Biochemist: How does a binder grip a surface crowded with carboxylates, which are comfortable in water, and only a few nonpolar side chains? That is the problem at this site on the ferredoxin subunit of 3-phenylpropionate/trans-cinnamate dioxygenase from Bacillaceae.

The target is: MEGYTCIDKVESFEDGDMDNYKVNGYDILLSCVSGDFYAVEAICTHEYAELADGDLEDYFVTCPLHFACFDVRDGSVKDPPATKSLQTFEVRVEDNLIWISNSPKEVRT

The starting minibinder, of 71 residues, is: RRRERQLERQIAFLERQFAGRNARLAEAFRAAREGLDAEALRAILESEEFGAHGERFREFQLRRFRRIMAQ

Computed backbone of the complex, before any changes:
Amino acid sequence: MEGYTCIDKVESFEDGDMDNYKVNGYDILLSCVSGDFYAVEAICTHEYAELADGDLEDYFVTCPLHFACFDVRDGSVKDPPATKSLQTFEVRVEDNLIWISNSPKEVRT
Amino acid sequence: RRRERQLERQIAFLERQFAGRNARLAEAFRAAREGLDAEALRAILESEEFGAHGERFREFQLRRFRRIMAQ
Repeated sequence: MEGYTCIDKVESFEDGDMDNYKVNGYDILLSCVSGDFYAVEAICTHEYAELADGDLEDYFVTCPLHFACFDVRDGSVKDPPATKSLQTFEVRVEDNLIWISNSPKEVRT
Repeated sequence: RRRERQLERQIAFLERQFAGRNARLAEAFRAAREGLDAEALRAILESEEFGAHGERFREFQLRRFRRIMAQ
């Protein structure tokens, strides 16, 4: 798939799962919620911590160190101490394969 | 199987957090990881020694543990 990287199979994930991938030099957290996949930056924007080591509840990932919380659907900050949102990436599922865009989504102005 | 992956990830994270910081806790988490021992993990998280490193952190890890086990 042009402009995308295949990172895993759909069957590798169940709801509530998340894992890290490296795509085109980006560190990406892939999460599975209600049968859908969401891709955001893997590193908390407040302080270095891998979000995959945190807790995913519904659409909300909480960093394990200082409990910053983000919505995985759009990267928005839900709880301090973070103030900067996560970059997000397009995810496509085709033939039981998960593809992540090589570049983050454009920010709407 | 999903529960086991998530349990292992939690224990591995905790082992890393205490490596070089509290050898007794790090060794306890390492032992729990080797057996994927959910009861051992709960006992460590509820221990006074673990709680001394921060009650908010303990509550976060207990909530995470309970969610994993409820699957």

Structural biologist: Every structure and outcome here is computed, with no binding measurements behind it. The binder meets the target mainly through helices 1 and 5, and each trial modifies the best design so far, the incumbent.

Biochemist: What does H53R do in the binder's helix 4?

Structural biologist: It scores level with the start and is not kept. The histidine has no steady contact, and the longer arginine only grazes target L65.

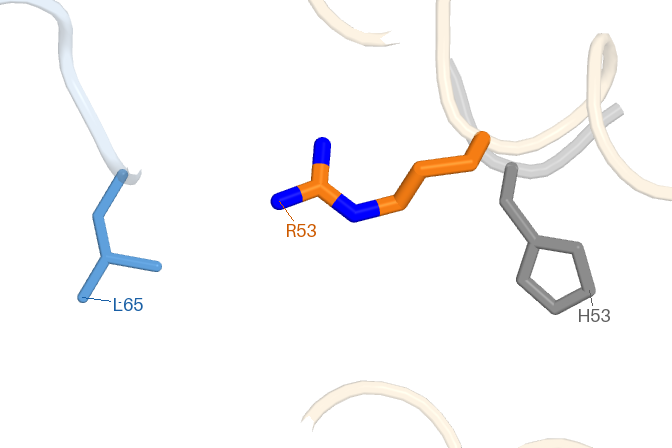
H53R near target L65, with the old side chain gray, the new one orange and the target residue blue. Throughout, dashed lines are the polar contacts of just the one model drawn; the text goes by what most predictions agree on, which may be fewer bonds.

Biochemist: And R67K, in helix 5?

Structural biologist: The modelled interaction gets stronger, making this the incumbent. Lysine keeps arginine's salt bridges to target D55 and E57 and adds a hydrogen bond to the backbone of L56. Its compact ammonium group may fit there better than a broad guanidinium.

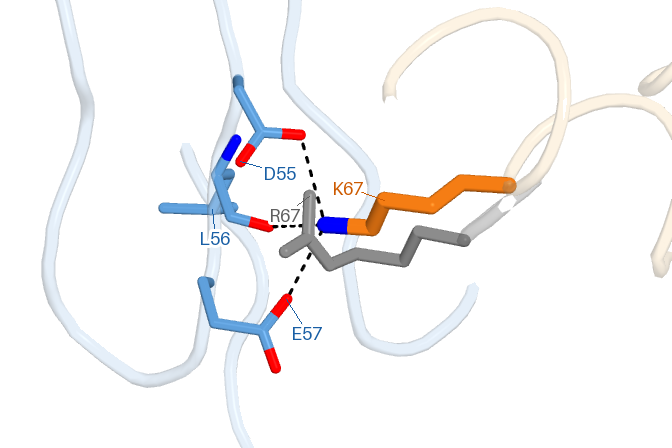
R67K with target D55, L56 and E57.

Biochemist: How about Q17E, in helix 1?

Structural biologist: The prediction hardly moves, so the incumbent stays. Amide and acid alike only brush target L65, probably too marginal a contact for the charge to matter.

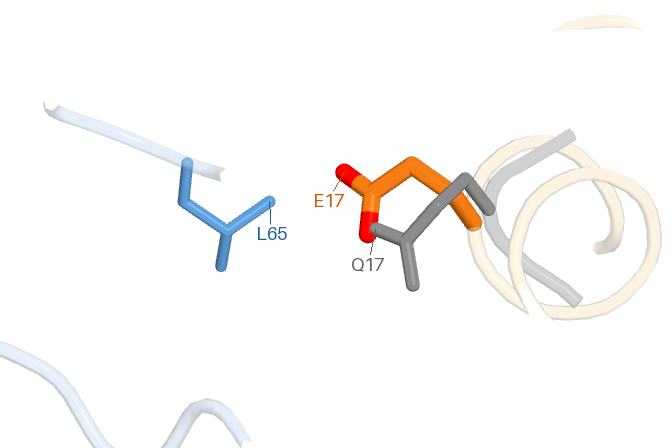
Q17E beside target L65.

Biochemist: What happens with R64E, in helix 5?

Structural biologist: It is expected to hurt badly. Arginine lies against target D53, forming a salt bridge and a hydrogen bond to its backbone. With glutamate, the binder cannot be placed reliably, plausibly because acid would face acid.

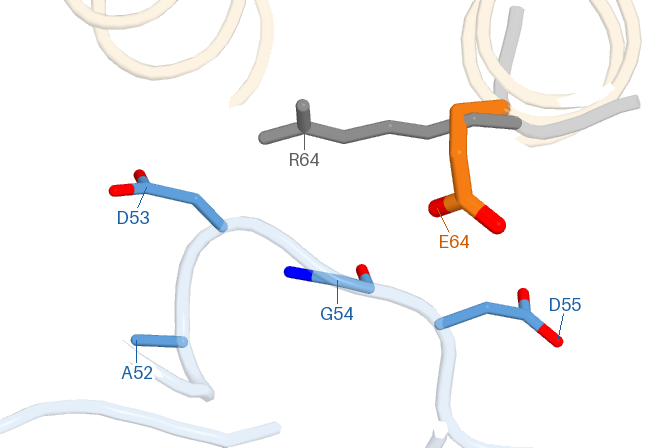
R64E with target A52, D53, G54 and D55.

Biochemist: And Q6M, in helix 1?

Structural biologist: Roughly a tie, so glutamine stays. Methionine gives up the hydrogen bond to target D17 and finds no lasting partner, suggesting that this bond contributes little.

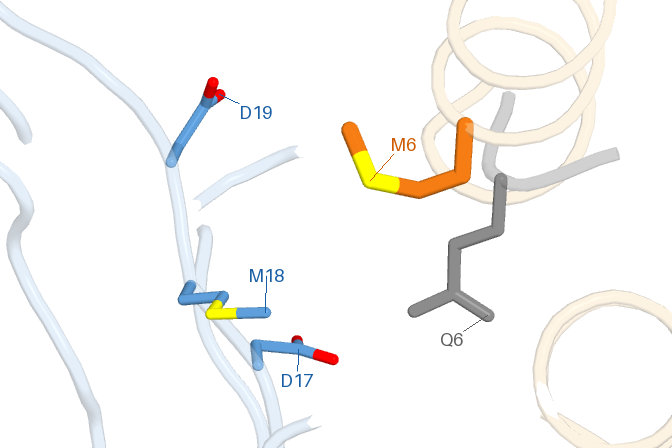
Q6M near target D17, M18 and D19.

Biochemist: How does K67N fare?

Structural biologist: It scores below the incumbent. Lysine engages target D55, L56 and E57, whereas the asparagine variant has no dependable binding geometry. Lost charge and reach are likely causes.

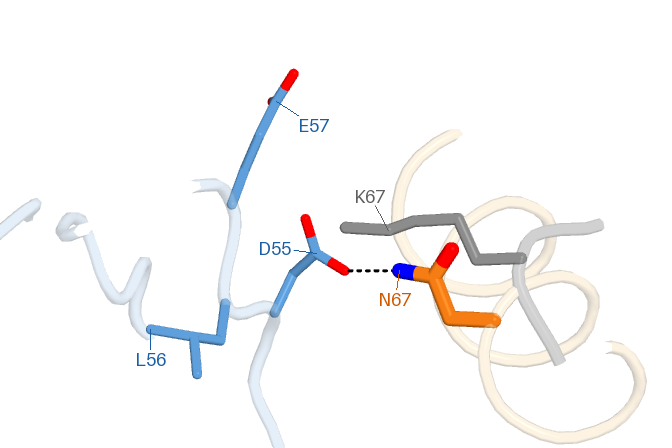
K67N with target D55, L56 and E57.

Biochemist: What about R9Y, in helix 1?

Structural biologist: The modelled interaction gets much weaker. Arginine forms a salt bridge with target D19, and with tyrosine the binder's placement becomes uncertain. A neutral ring presumably cannot replace that flexible cation.

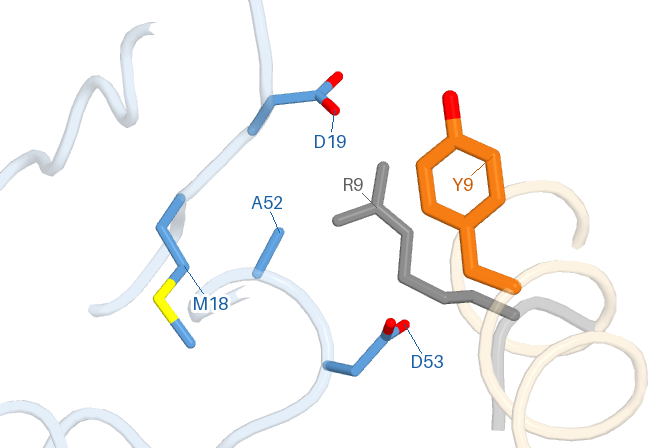
R9Y with target M18, D19, A52 and D53.

Biochemist: What comes of Q6K?

Structural biologist: It is expected to help, and joins R67K in the incumbent. The hydrogen bond to target D17 becomes a salt bridge. Since glutamine and methionine tie, positive charge seems to be what this position rewards.

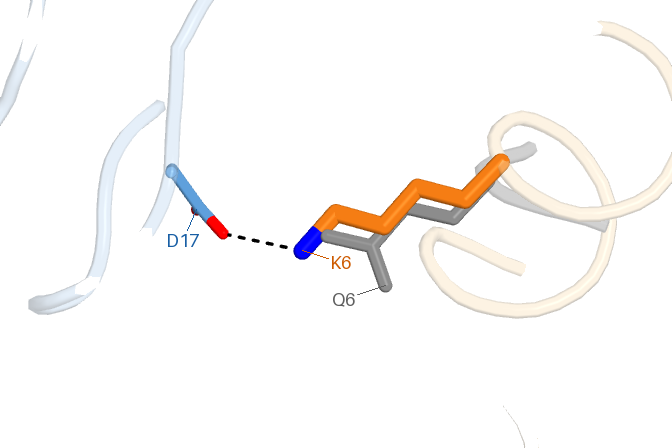
Q6K beside target D17.

Biochemist: And K6E+Q61L, spanning helices 1 and 5?

Structural biologist: The pair scores far below the incumbent. Beforehand, binder K6 pairs with target D17 and binder Q61 skims target P64; afterwards, no trustworthy arrangement emerges. Repulsion from D17 is plausible, but the two effects cannot be separated.

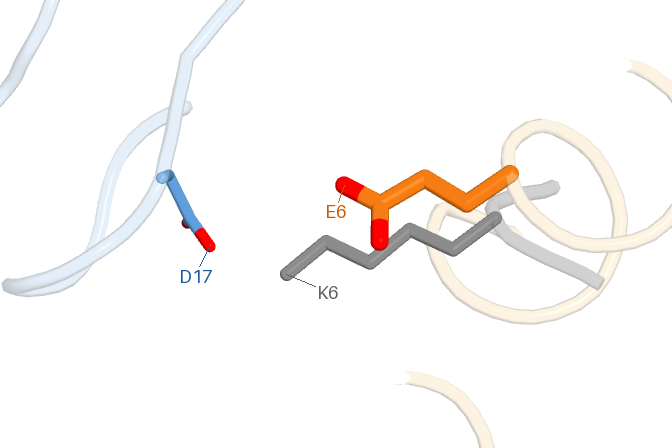
K6E beside target D17.

Biochemist: What about K6E+R63Y, on the same helices?

Structural biologist: That weakens the modelled interaction. Tyrosine rests on target D55, which arginine only brushed, and hydrogen-bonds to E57. However, the new glutamate sits near the like charge of target D17. Binder R64 also loses its salt bridge to target D53, and binder R2 shifts its packing from target E14 to D17. The electrostatic losses may outweigh whatever tyrosine offers.

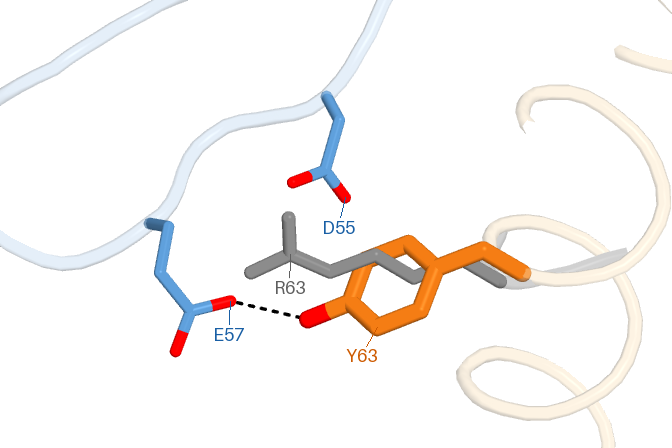
R63Y with target D55 and E57.

Biochemist: How does R64N+K67T do, within helix 5?

Structural biologist: It is expected to hurt. Asparagine trades arginine's hold on target D53 for glancing contact with D53, G54 and D55, while threonine keeps none of lysine's bonds. Binder R2 gains packing against target D17, apparently too little to compensate. This trial alone cannot apportion the loss.

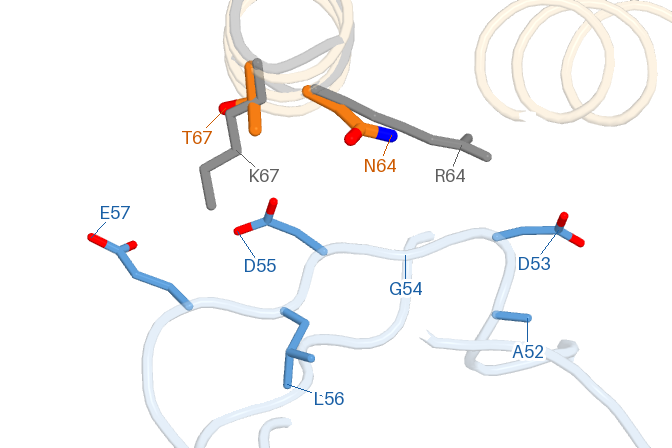
R64N+K67T with target residues A52 through E57.

Biochemist: And K67N, now with K6 in the binder?

Structural biologist: Again it scores below the incumbent. This time the contacts are interpretable: a hydrogen bond to target D55 replaces the salt bridges to D55 and E57 and the bond to the L56 backbone. A short, neutral amide seems a poor substitute for a cation here.

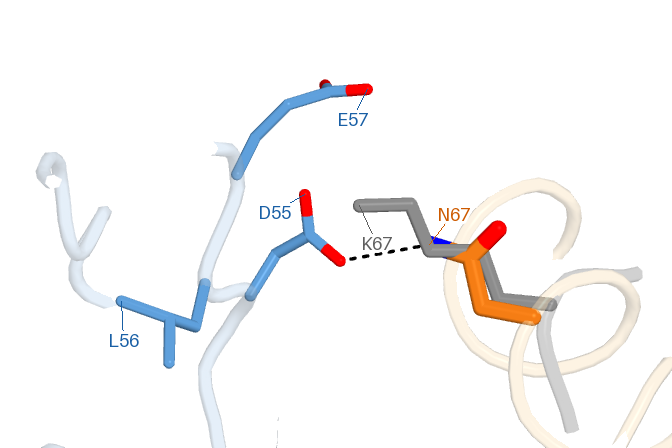
K67N beside target D55, L56 and E57.

Biochemist: What does R56L do, in helix 5?

Structural biologist: The modelled interaction gets weaker, so arginine stays. Both side chains lie against target F67, and the contacts do not explain the difference.

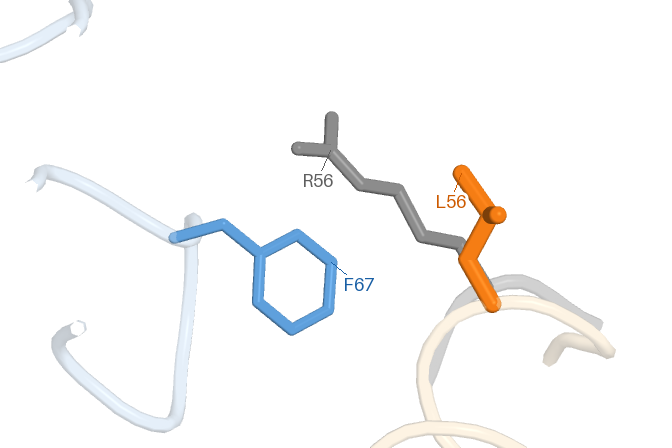
R56L beside target F67.

Biochemist: And R2E, in the N-terminal loop?

Structural biologist: That change is expected to hurt. Arginine forms salt bridges with target E14 and D17, while glutamate merely grazes S12. Binder R9 also switches from target D19 to E50. An added acid is probably unwelcome among these carboxylates.

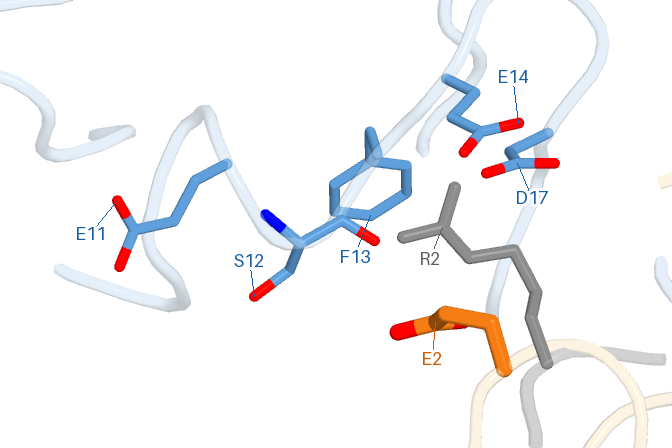
R2E with target E11, S12, F13, E14 and D17.

Biochemist: How about R5Y+R64N, in helices 1 and 5?

Structural biologist: Together they score above the incumbent, and both are kept. Where R5 had no steady partner, tyrosine lies against target D19 and hydrogen-bonds to it. Asparagine exchanges arginine's contacts with target D53 for a hydrogen bond to the G54 backbone. Meanwhile, binder R9 moves its salt bridge from target D19 to E50, and binder R2 stops packing against target E14. Neither change earns the credit alone, but position 64 can evidently do without a charge in this setting.

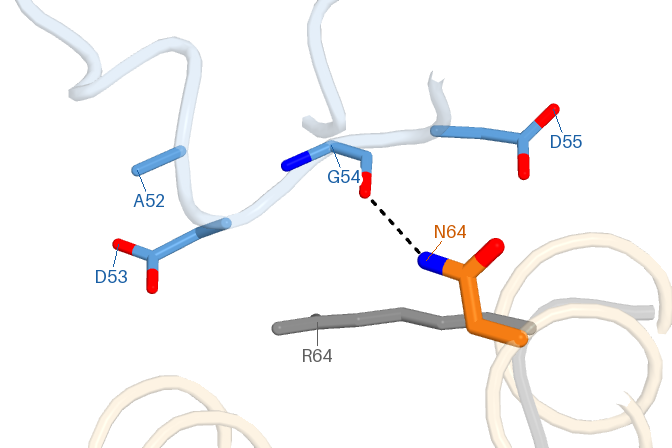
R64N with target A52, D53, G54 and D55.

Biochemist: What happens with R2G?

Structural biologist: The modelled interaction gets stronger, and glycine is carried forward. It has no steady contact, giving up the salt bridge that arginine by now makes with target D19, but binder R1 gains packing against target F13. Glycine's flexibility may let the terminus settle. That suggests R2E suffers from the added acid more than the missing arginine.

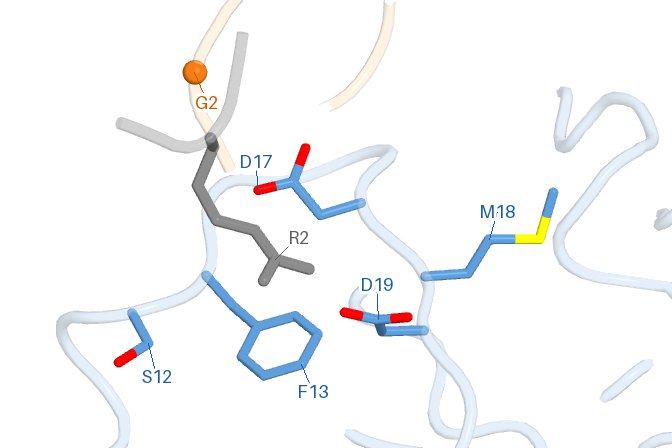
R2G with target S12, F13, D17, M18 and D19.

Biochemist: Which design comes out best overall?

Structural biologist: The one carrying R2G+R5Y+Q6K+R64N+R67K, which scores far above the start and has a confidently predicted interface.

Its sequence is: RGREYKLERQIAFLERQFAGRNARLAEAFRAAREGLDAEALRAILESEEFGAHGERFREFQLRNFRKIMAQ

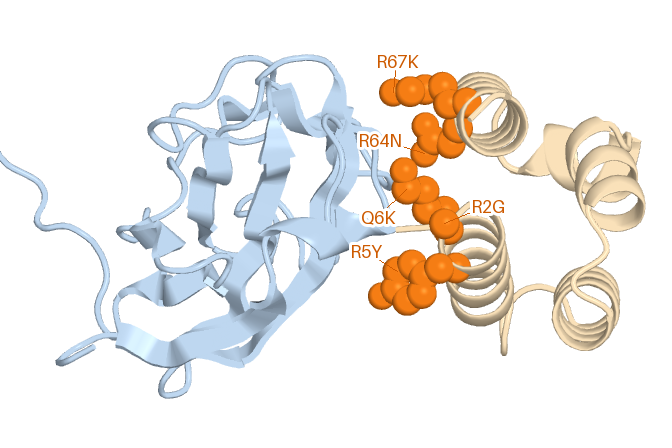
The whole final complex, with the target pale blue, the binder pale orange and side chains that differ from the start as orange spheres.

Biochemist: So what does this target want from a binder?

Structural biologist: The predictions favor well-placed cations around an aromatic center. The best-supported are lysine at binder position 6, facing target D17; arginine at 9, among target D19, E50 and D53; and lysine at 67, reaching target D55, E57 and the L56 backbone. Binder R1, R16 and R63 add further salt bridges.

At the center, binder F13 covers target P64 and L65, binder F60 spans target G54, D55, T62, P64 and F67, and binder F57 also meets F67, though no trial varies these rings. Arginine is preferred to leucine at binder position 56.

Positive charge is not needed everywhere: the predictions favor glycine at 2, and tyrosine at 5 together with asparagine at 64 as hydrogen-bonding partners. They argue against glutamate at 2, 64 and probably 6, tyrosine at 9, and short neutral side chains at 67.